A minibinder against a Streptomyces SUKH-3 domain protein

The starting design is a 65-residue minibinder that lays its third helix across the strands and loops of a SUKH-3 domain containing protein from Streptomyces. All structures and binding effects here are computed predictions, not experimental findings.

Target: MLTEAERREADELLASAGWYPGRDVSDRVPELVRFVVADLAAQECPVALSPAAEEFLKSYGFLDVEFPYDEGRTEHFNTCAKFCDDRAEEIRELSEGLQVPVFPVGWDSIEGGLAVIDPSGRFFYLHHTGFYYLGAELREAVIRLMNGRTEPAEEYYV

Starting design: DPRDVTTEEIKAMDGEELEELLEEVEDILDNGEGYDEDDFYFLPYIRYKVKYELSKIKYPGSRRR

This is the structural model for those sequences.
């Protein structure tokens, strides 16, 4: 649902962060996943790496995506959610509402939101005020974070 | 040193302490010093944790519209 201008802007933000077609950080993914899975299992929130999350991390993982937020401010979306403390209960709650598992893939510097991906590649956002849908893929998620166009995750509950 | 801060310490800070820590972390990140991308993605994580705790202080119990 991105306009052509929005897609171009998202492409430029990702390129500025170091992404390019064919980027492959597969060698770094197993250690991150082991850490995330162990951390959440210790909090009684076992998760498993879905193919969608794995494919995402192999290409887009370990980026620092900078974007404008409010005039004069730059914020960050980091595609490495290695530490999820205090968020395990939220992950479990969202997964129960959606009736599918989710896997954490990033966080932001706006207000410390945690982004997760479901098995179909949809992005959801965990904020202390509630849960939100961020779109069907990363470019949409970045644009929605930048302009505050989120929707309640409850619209996607089963 | 922000590299030595623990999650428990961050959770115990008040808003002024959190703002001071955030400023220090952002200054280091802006200068490109002090973290090893391969072994530690630590300072961006500290920023994330500080921003989360600040959000809870600034908007306690808030609901989005």
């Amino acid at each position: 649902m991105l306009t052509e201008a929005e897609r171009r802007e998202a492409d430029e933000l990702l390129a500025s962060a170091g992404w390019y077609p064919g980027r492959d950080v597969s060698d770094r993914v197993p250690e991150l996943v082991r850490f995330v899975v162990a951390d959440l299992a210790a909090q009684e929130c076992p998760v498993a790496l879905s193919p969608a999350a794995e494919e995402f991390l192999k290409s887009y993982g370990f980026l620092d995506v900078e974007f404008p937020y409010d005039e004069g401010r730059t914020e960050h979306f980091n595609t490495c959610a290695k530490f999820c403390d205090d968020r395990a209960e939220e992950i479990r709650e969202l997964s129960e509402g959606l009736q599918v598992p989710v896997f954490p893939v990033g966080w932001d510097s706006i207000e410390g939101g945690l982004a997760v991906i479901d098995p179909s590649g949809r992005f959801f956002y965990l904020h202390h005020t509630g849960f939100y849908y961020l779109g069907a893929e990363l470019r949409e998620a970045v644009i929605r974070l930048m302009n505050g166009r989120t929707e309640p995750a409850e619209e996607y509950y089963v | 040193d922000p590299r030595d801060v623990t999650t428990e310490e961050i959770k115990a800070m008040d808003g002024e302490e959190l703002e001071e820590l955030l400023e220090e972390v952002e200054d280091i990140l802006d200068n490109g010093e002090g973290y090893d991308e391969d072994d530690f993605y630590f300072l961006p994580y500290i920023r994330y944790k500080v921003k989360y705790e600040l959000s809870k202080i600034k908007y306690p119990g808030s609901r989005r519209r």

Along that helix, binder Tyr45 and Tyr48 rest against target Trp107, while Tyr52, Ser55 and Lys56 gather around target His128. Binder Lys11 and Lys49 form salt bridges with target Asp86, and Lys51 with target Glu75.

1. If Y41D, Y48K and K56V are introduced, binding is predicted to weaken. Binder Tyr48 had covered target Trp107 and hydrogen-bonded to Arg87, while Tyr41 lay against target Asn78 and Cys80. Losing both rings may matter, but the candidate cannot be placed reliably, so its contacts are unknown.

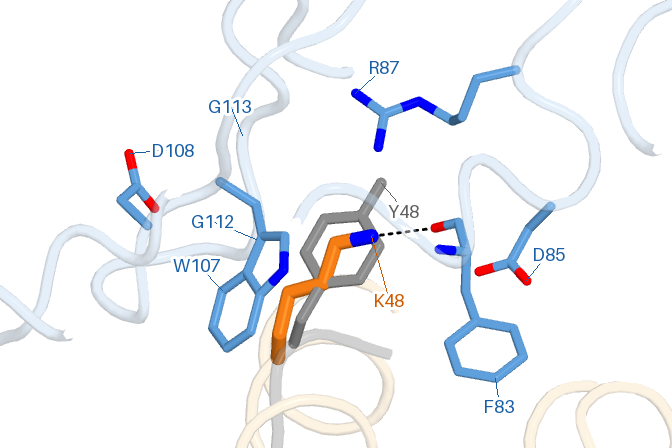
Y48K near target Phe83, Arg87 and Trp107, with the old side chain gray, the new one orange and target residues blue. In every panel, a dashed line is a polar contact in that particular model; some don't hold up in repeat predictions, and the text doesn't count them.

2. With Y45W, K51H and Y59S, binding is expected to decrease relative to the starting design. The original binder residues supplied packing against target Phe83, a salt bridge to Glu75 and a backbone hydrogen bond to His128, respectively. No dependable arrangement emerges to show what survives.

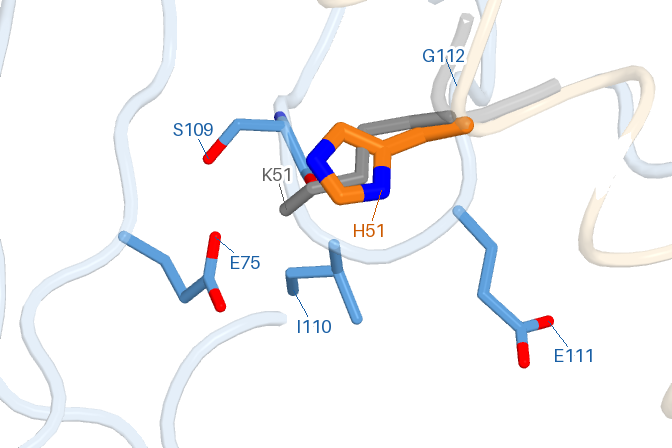
K51H near target Glu75, Ser109 and Glu111.

3. My read on E26K, P44F and K51A is a gain in predicted affinity. Binder Phe44 packs against target Asp64, where proline offered little contact. Binder Ala51 gives up the bridge to target Glu75 but still meets Glu111, and binder Lys26 has no steady partner. The binder shifts, pairing its Glu37 with target Arg28. This becomes the working design.

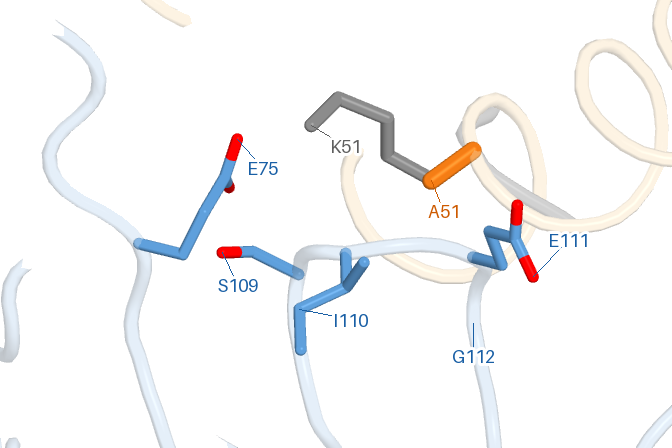
K51A near target Glu75, Ser109 and Glu111.

4. In this binder, F44H and Y45N leave modelled binding about the same. Binder His44 meets target His76 instead of Asp64, and binder Asn45 keeps target Phe83 but releases Trp107. A new hydrogen bond from binder Thr7 to target Asp85 may compensate. Neither substitution is kept.

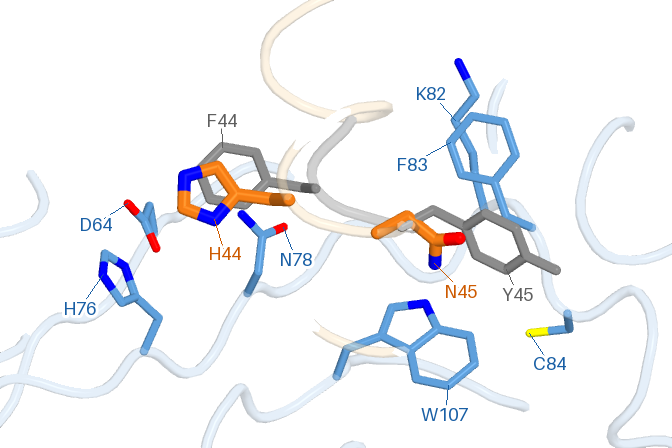
Y45N and F44H near target His76, Phe83 and Trp107.

5. Introducing Y48Q, K49Y and A51E sharply lowers predicted affinity. The binder loses the Tyr48 ring that lay on target Trp107 and the lysine paired with Asp86, and it gains an acid where alanine touched target Glu111. Each could hurt, but the placement is too uncertain to tell.

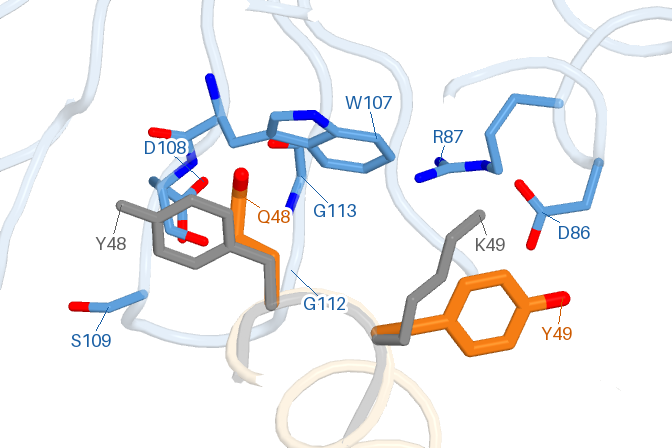
Y48Q and K49Y, laid onto the earlier design's pose, near target Asp86 and Trp107.

6. If Y45N and R47E are introduced, binding is predicted to improve. Binder Arg47 only leaned on target Ser109; the glutamate also packs against and hydrogen-bonds to target His76. It sits near target Glu75, but binder Lys26 now bridges to that acid, perhaps easing the repulsion. Binder Asn45 stays on target Phe83, and binder Phe44 joins it. Both substitutions are carried forward.

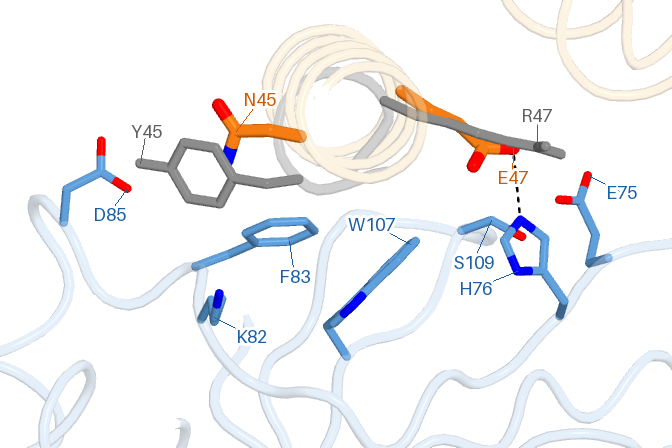
R47E and Y45N near target Glu75, His76 and Phe83.

7. Once Y41F, F44E and R65T are made, binding is expected to fall below the working design's. Binder Phe41 trades target Cys80 for Lys82, and binder Thr65 only grazes the target. Binder Glu44 bridges to target Lys82 but gives up His76 and Phe83, suggesting that a charge pair replaces the ring poorly.

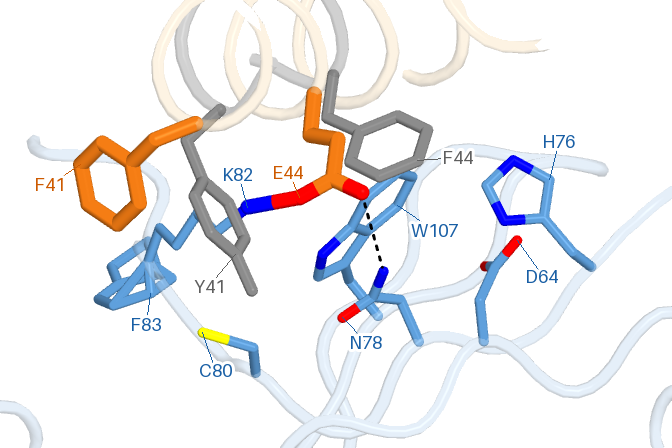
F44E and Y41F near target His76, Lys82 and Phe83.

8. I read A51N with S62L as a large loss in predicted affinity. Binder Asn51 meets target Ser109 instead of Glu111, while binder Leu62, unlike serine, settles against target His127, Tyr132 and Thr150. The binder moves, losing its Lys26 salt bridge and its Phe44 contact with target Phe83, which may outweigh the added packing.

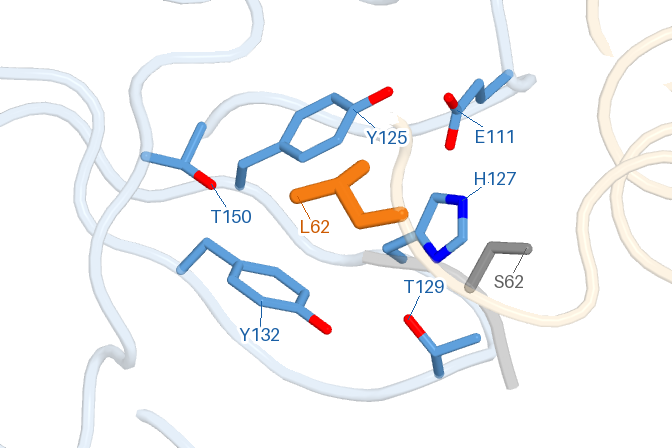
S62L, with the old binder laid onto the new pose, near target His127, Tyr132 and Thr150.

9. In this binder, K26R, Y41N and A51L reduce computed binding. Binder Arg26 fails to keep the bridge to target Glu75 despite retaining the charge, and binder Asn41 merely brushes target Cys80. Binder Leu51 moves from target Glu111 to Ser109, possibly because it needs more room than alanine.

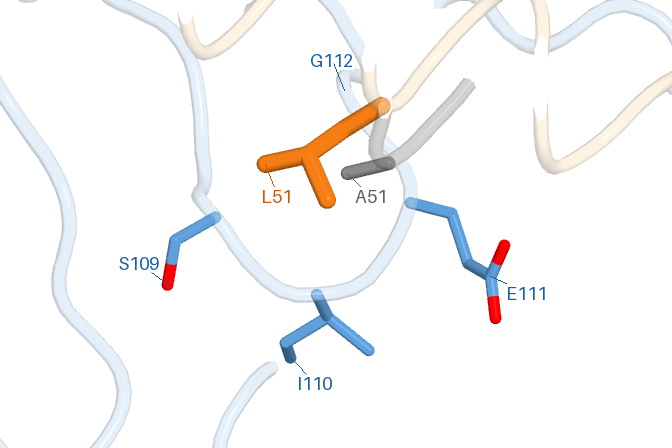
A51L near target Ser109 and Glu111.

10. Introducing K11P, S62G and R65K keeps predicted affinity about level. Binder Pro11 cannot bridge to target Asp86, and the new tail residues make only glancing contacts. The binder shifts, taking its Phe44 off target Phe83 and Trp107. The contacts do not explain why this costs so little. The working design stays.

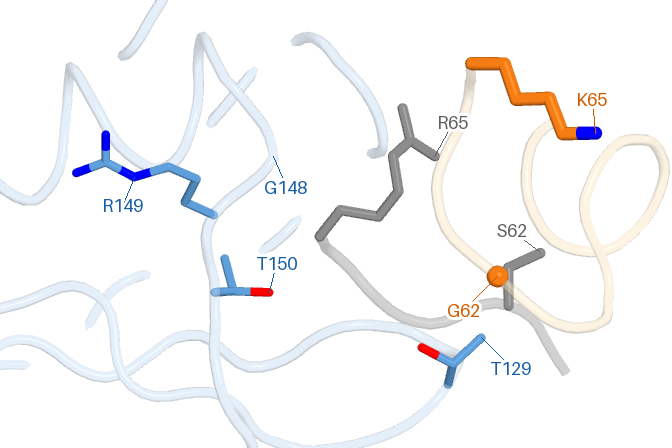
S62G and R65K near target Thr129 and Thr150.

11. If A51L, K56R and R65M are introduced, modelled binding weakens. Binder Leu51 adds target Ser109 to its Glu111 contact, binder Arg56 stays on target His128, and binder Met65 hardly engages. The cost may lie elsewhere, as binder Lys26 loses target Glu75 and binder Phe44 leaves target Phe83 and Trp107.

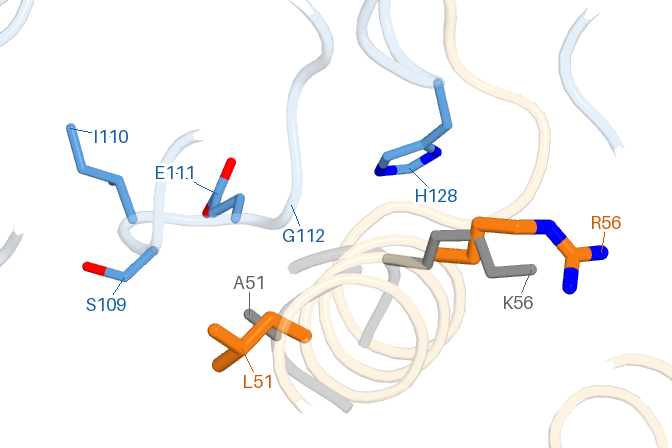
A51L and K56R near target Ser109, Glu111 and His128.

12. With K56S, R64Y and R65V, binding is expected to stay level with the working design. Binder Ser56 keeps target His128 and adds a backbone hydrogen bond to it. Binder Tyr64 newly hydrogen-bonds to target Glu93, while binder Val65 remains free. These peripheral gains apparently add little, and the candidate is set aside.

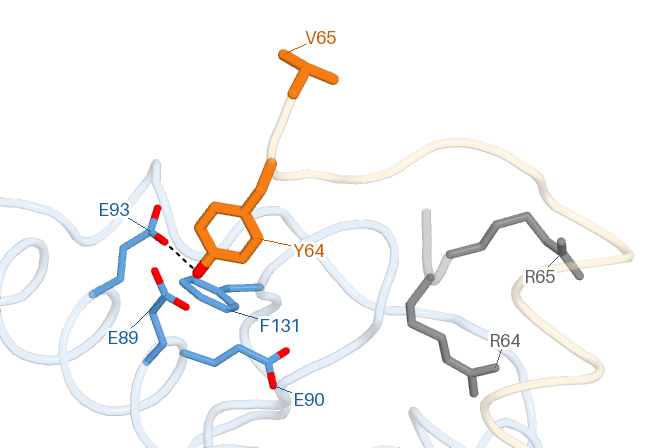
R64Y and R65V, with the old binder laid onto the new pose, near target Glu93 and Phe131.

13. My read on N45V, E47D and Y48M is a steep drop in predicted affinity. Binder Val45 still meets target Phe83, but binder Asp47, one carbon shorter than glutamate, loses target His76. Binder Met48 keeps target Trp107 without tyrosine's hydrogen bonds to Arg87 and the Phe83 backbone. Losing these anchors plausibly explains why the binder shifts.

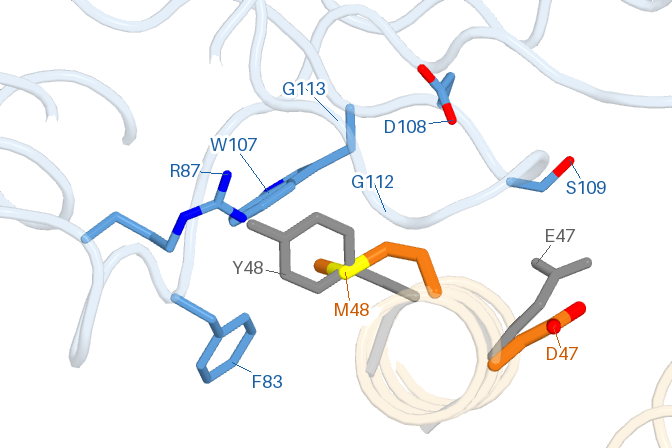
Y48M and E47D near target Phe83, Arg87 and Trp107.

14. In this binder, F44Y, S55H and R65L greatly reduce predicted binding. Binder Tyr44 retains target Trp107 but not His76 or Phe83, and binder His55 loses serine's hydrogen bonding to target His128. Binder Leu65 makes no steady contact, so I suspect the extra bulk at the other two positions.

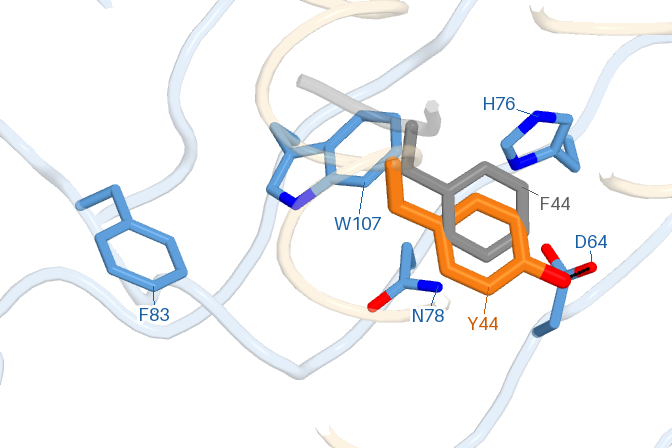
F44Y near target His76, Phe83 and Trp107.

15. Introducing Y52G and K56R lowers computed affinity. Binder Tyr52 had lain against target Arg87, Gly112 and His128, a surface that glycine has no side chain to cover. Binder Arg56 adds a backbone hydrogen bond to target His128, apparently too little to compensate.

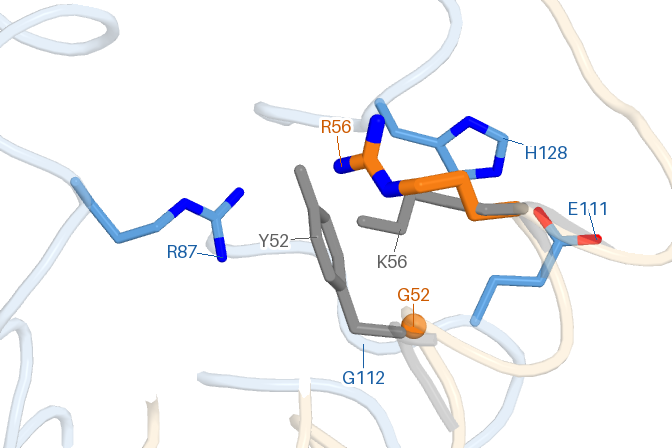
Y52G and K56R near target Arg87, Gly112 and His128.

16. If Y41F, K56N and R65K are introduced, binding is predicted to weaken severely. Binder Phe41 extends from target Cys80 to target Phe62 and Asn78, binder Asn56 keeps target His128, and binder Lys65 is free. These contacts do not explain the drop; binder Phe44 leaving the target's aromatics and binder Lys26 losing its bridge may contribute.

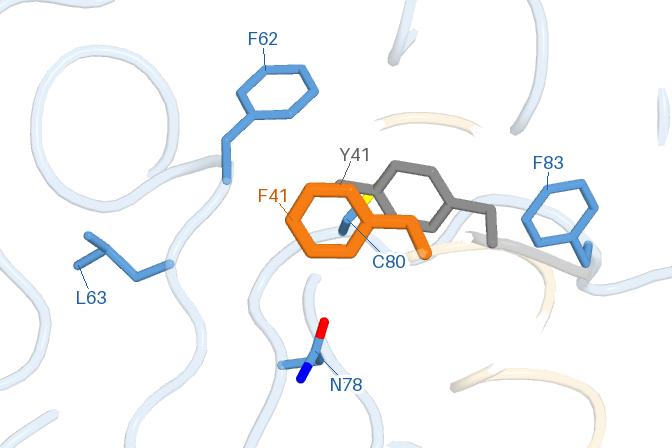
Y41F near target Phe62, Asn78 and Cys80.

17. Once T7K, Y41D and S62A are made, binding is expected to increase over the working design. Binder Lys7 bridges to target Asp85 and Asp86, which threonine only grazed. Binder Asp41 exchanges packing against target Cys80 for a bridge to Lys82, and binder Ala62 still skims target Thr129. Better charge matching is the likely reason, though no substitution is isolated. All three are kept.

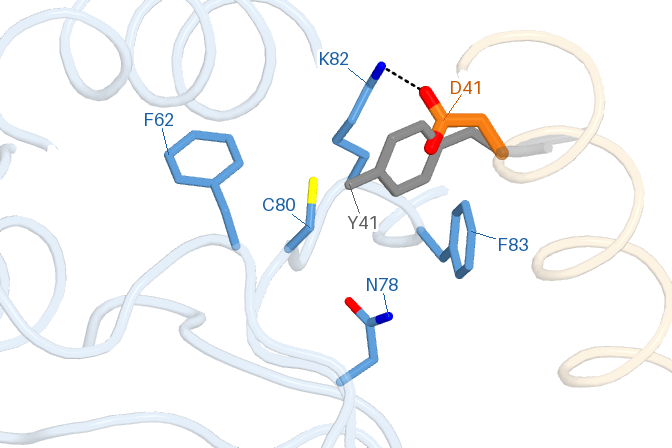
Y41D near target Cys80 and Lys82.

Candidate 17 is the best overall, predicted to bind far better than the start through a confidently modelled interface. It carries T7K, E26K, Y41D, P44F, Y45N, R47E, K51A and S62A.

Final design: DPRDVTKEEIKAMDGEELEELLEEVKDILDNGEGYDEDDFDFLFNIEYKVAYELSKIKYPGARRR

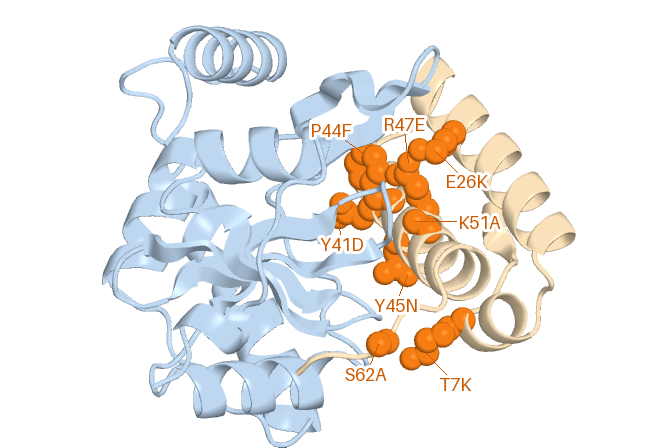
The final complex, with the target pale blue, the binder pale orange and side chains that differ from the start as orange spheres.

Because substitutions come in groups, the preferences at each position are inferences. The predictions favor an aromatic core on the binder's third helix: Phe44 against target His76, Phe83 and Trp107, Tyr48 both packing and hydrogen-bonding, and Tyr52 against target Arg87 and His128. Around it, they favor a glutamate at binder position 47, long enough to reach target His76, and small residues at 51 and 55 beside target Glu111 and His128. Asparagine suffices at binder position 45.

At the rim, the predictions favor complementary charges: binder Lys7, Lys11 and Lys49 facing target Asp85 and Asp86, binder Lys26 facing target Glu75, and binder Glu37 and Asp41 facing target Arg28 and Lys82. Context matters, since Y41D also appears in a losing candidate that lacks Tyr48. Extra tail contacts bring no evident benefit. The predictions argue against replacing binder Tyr48 or Tyr52, enlarging Ala51 or Ser55, shortening Glu47, or putting glutamate or tyrosine at position 44.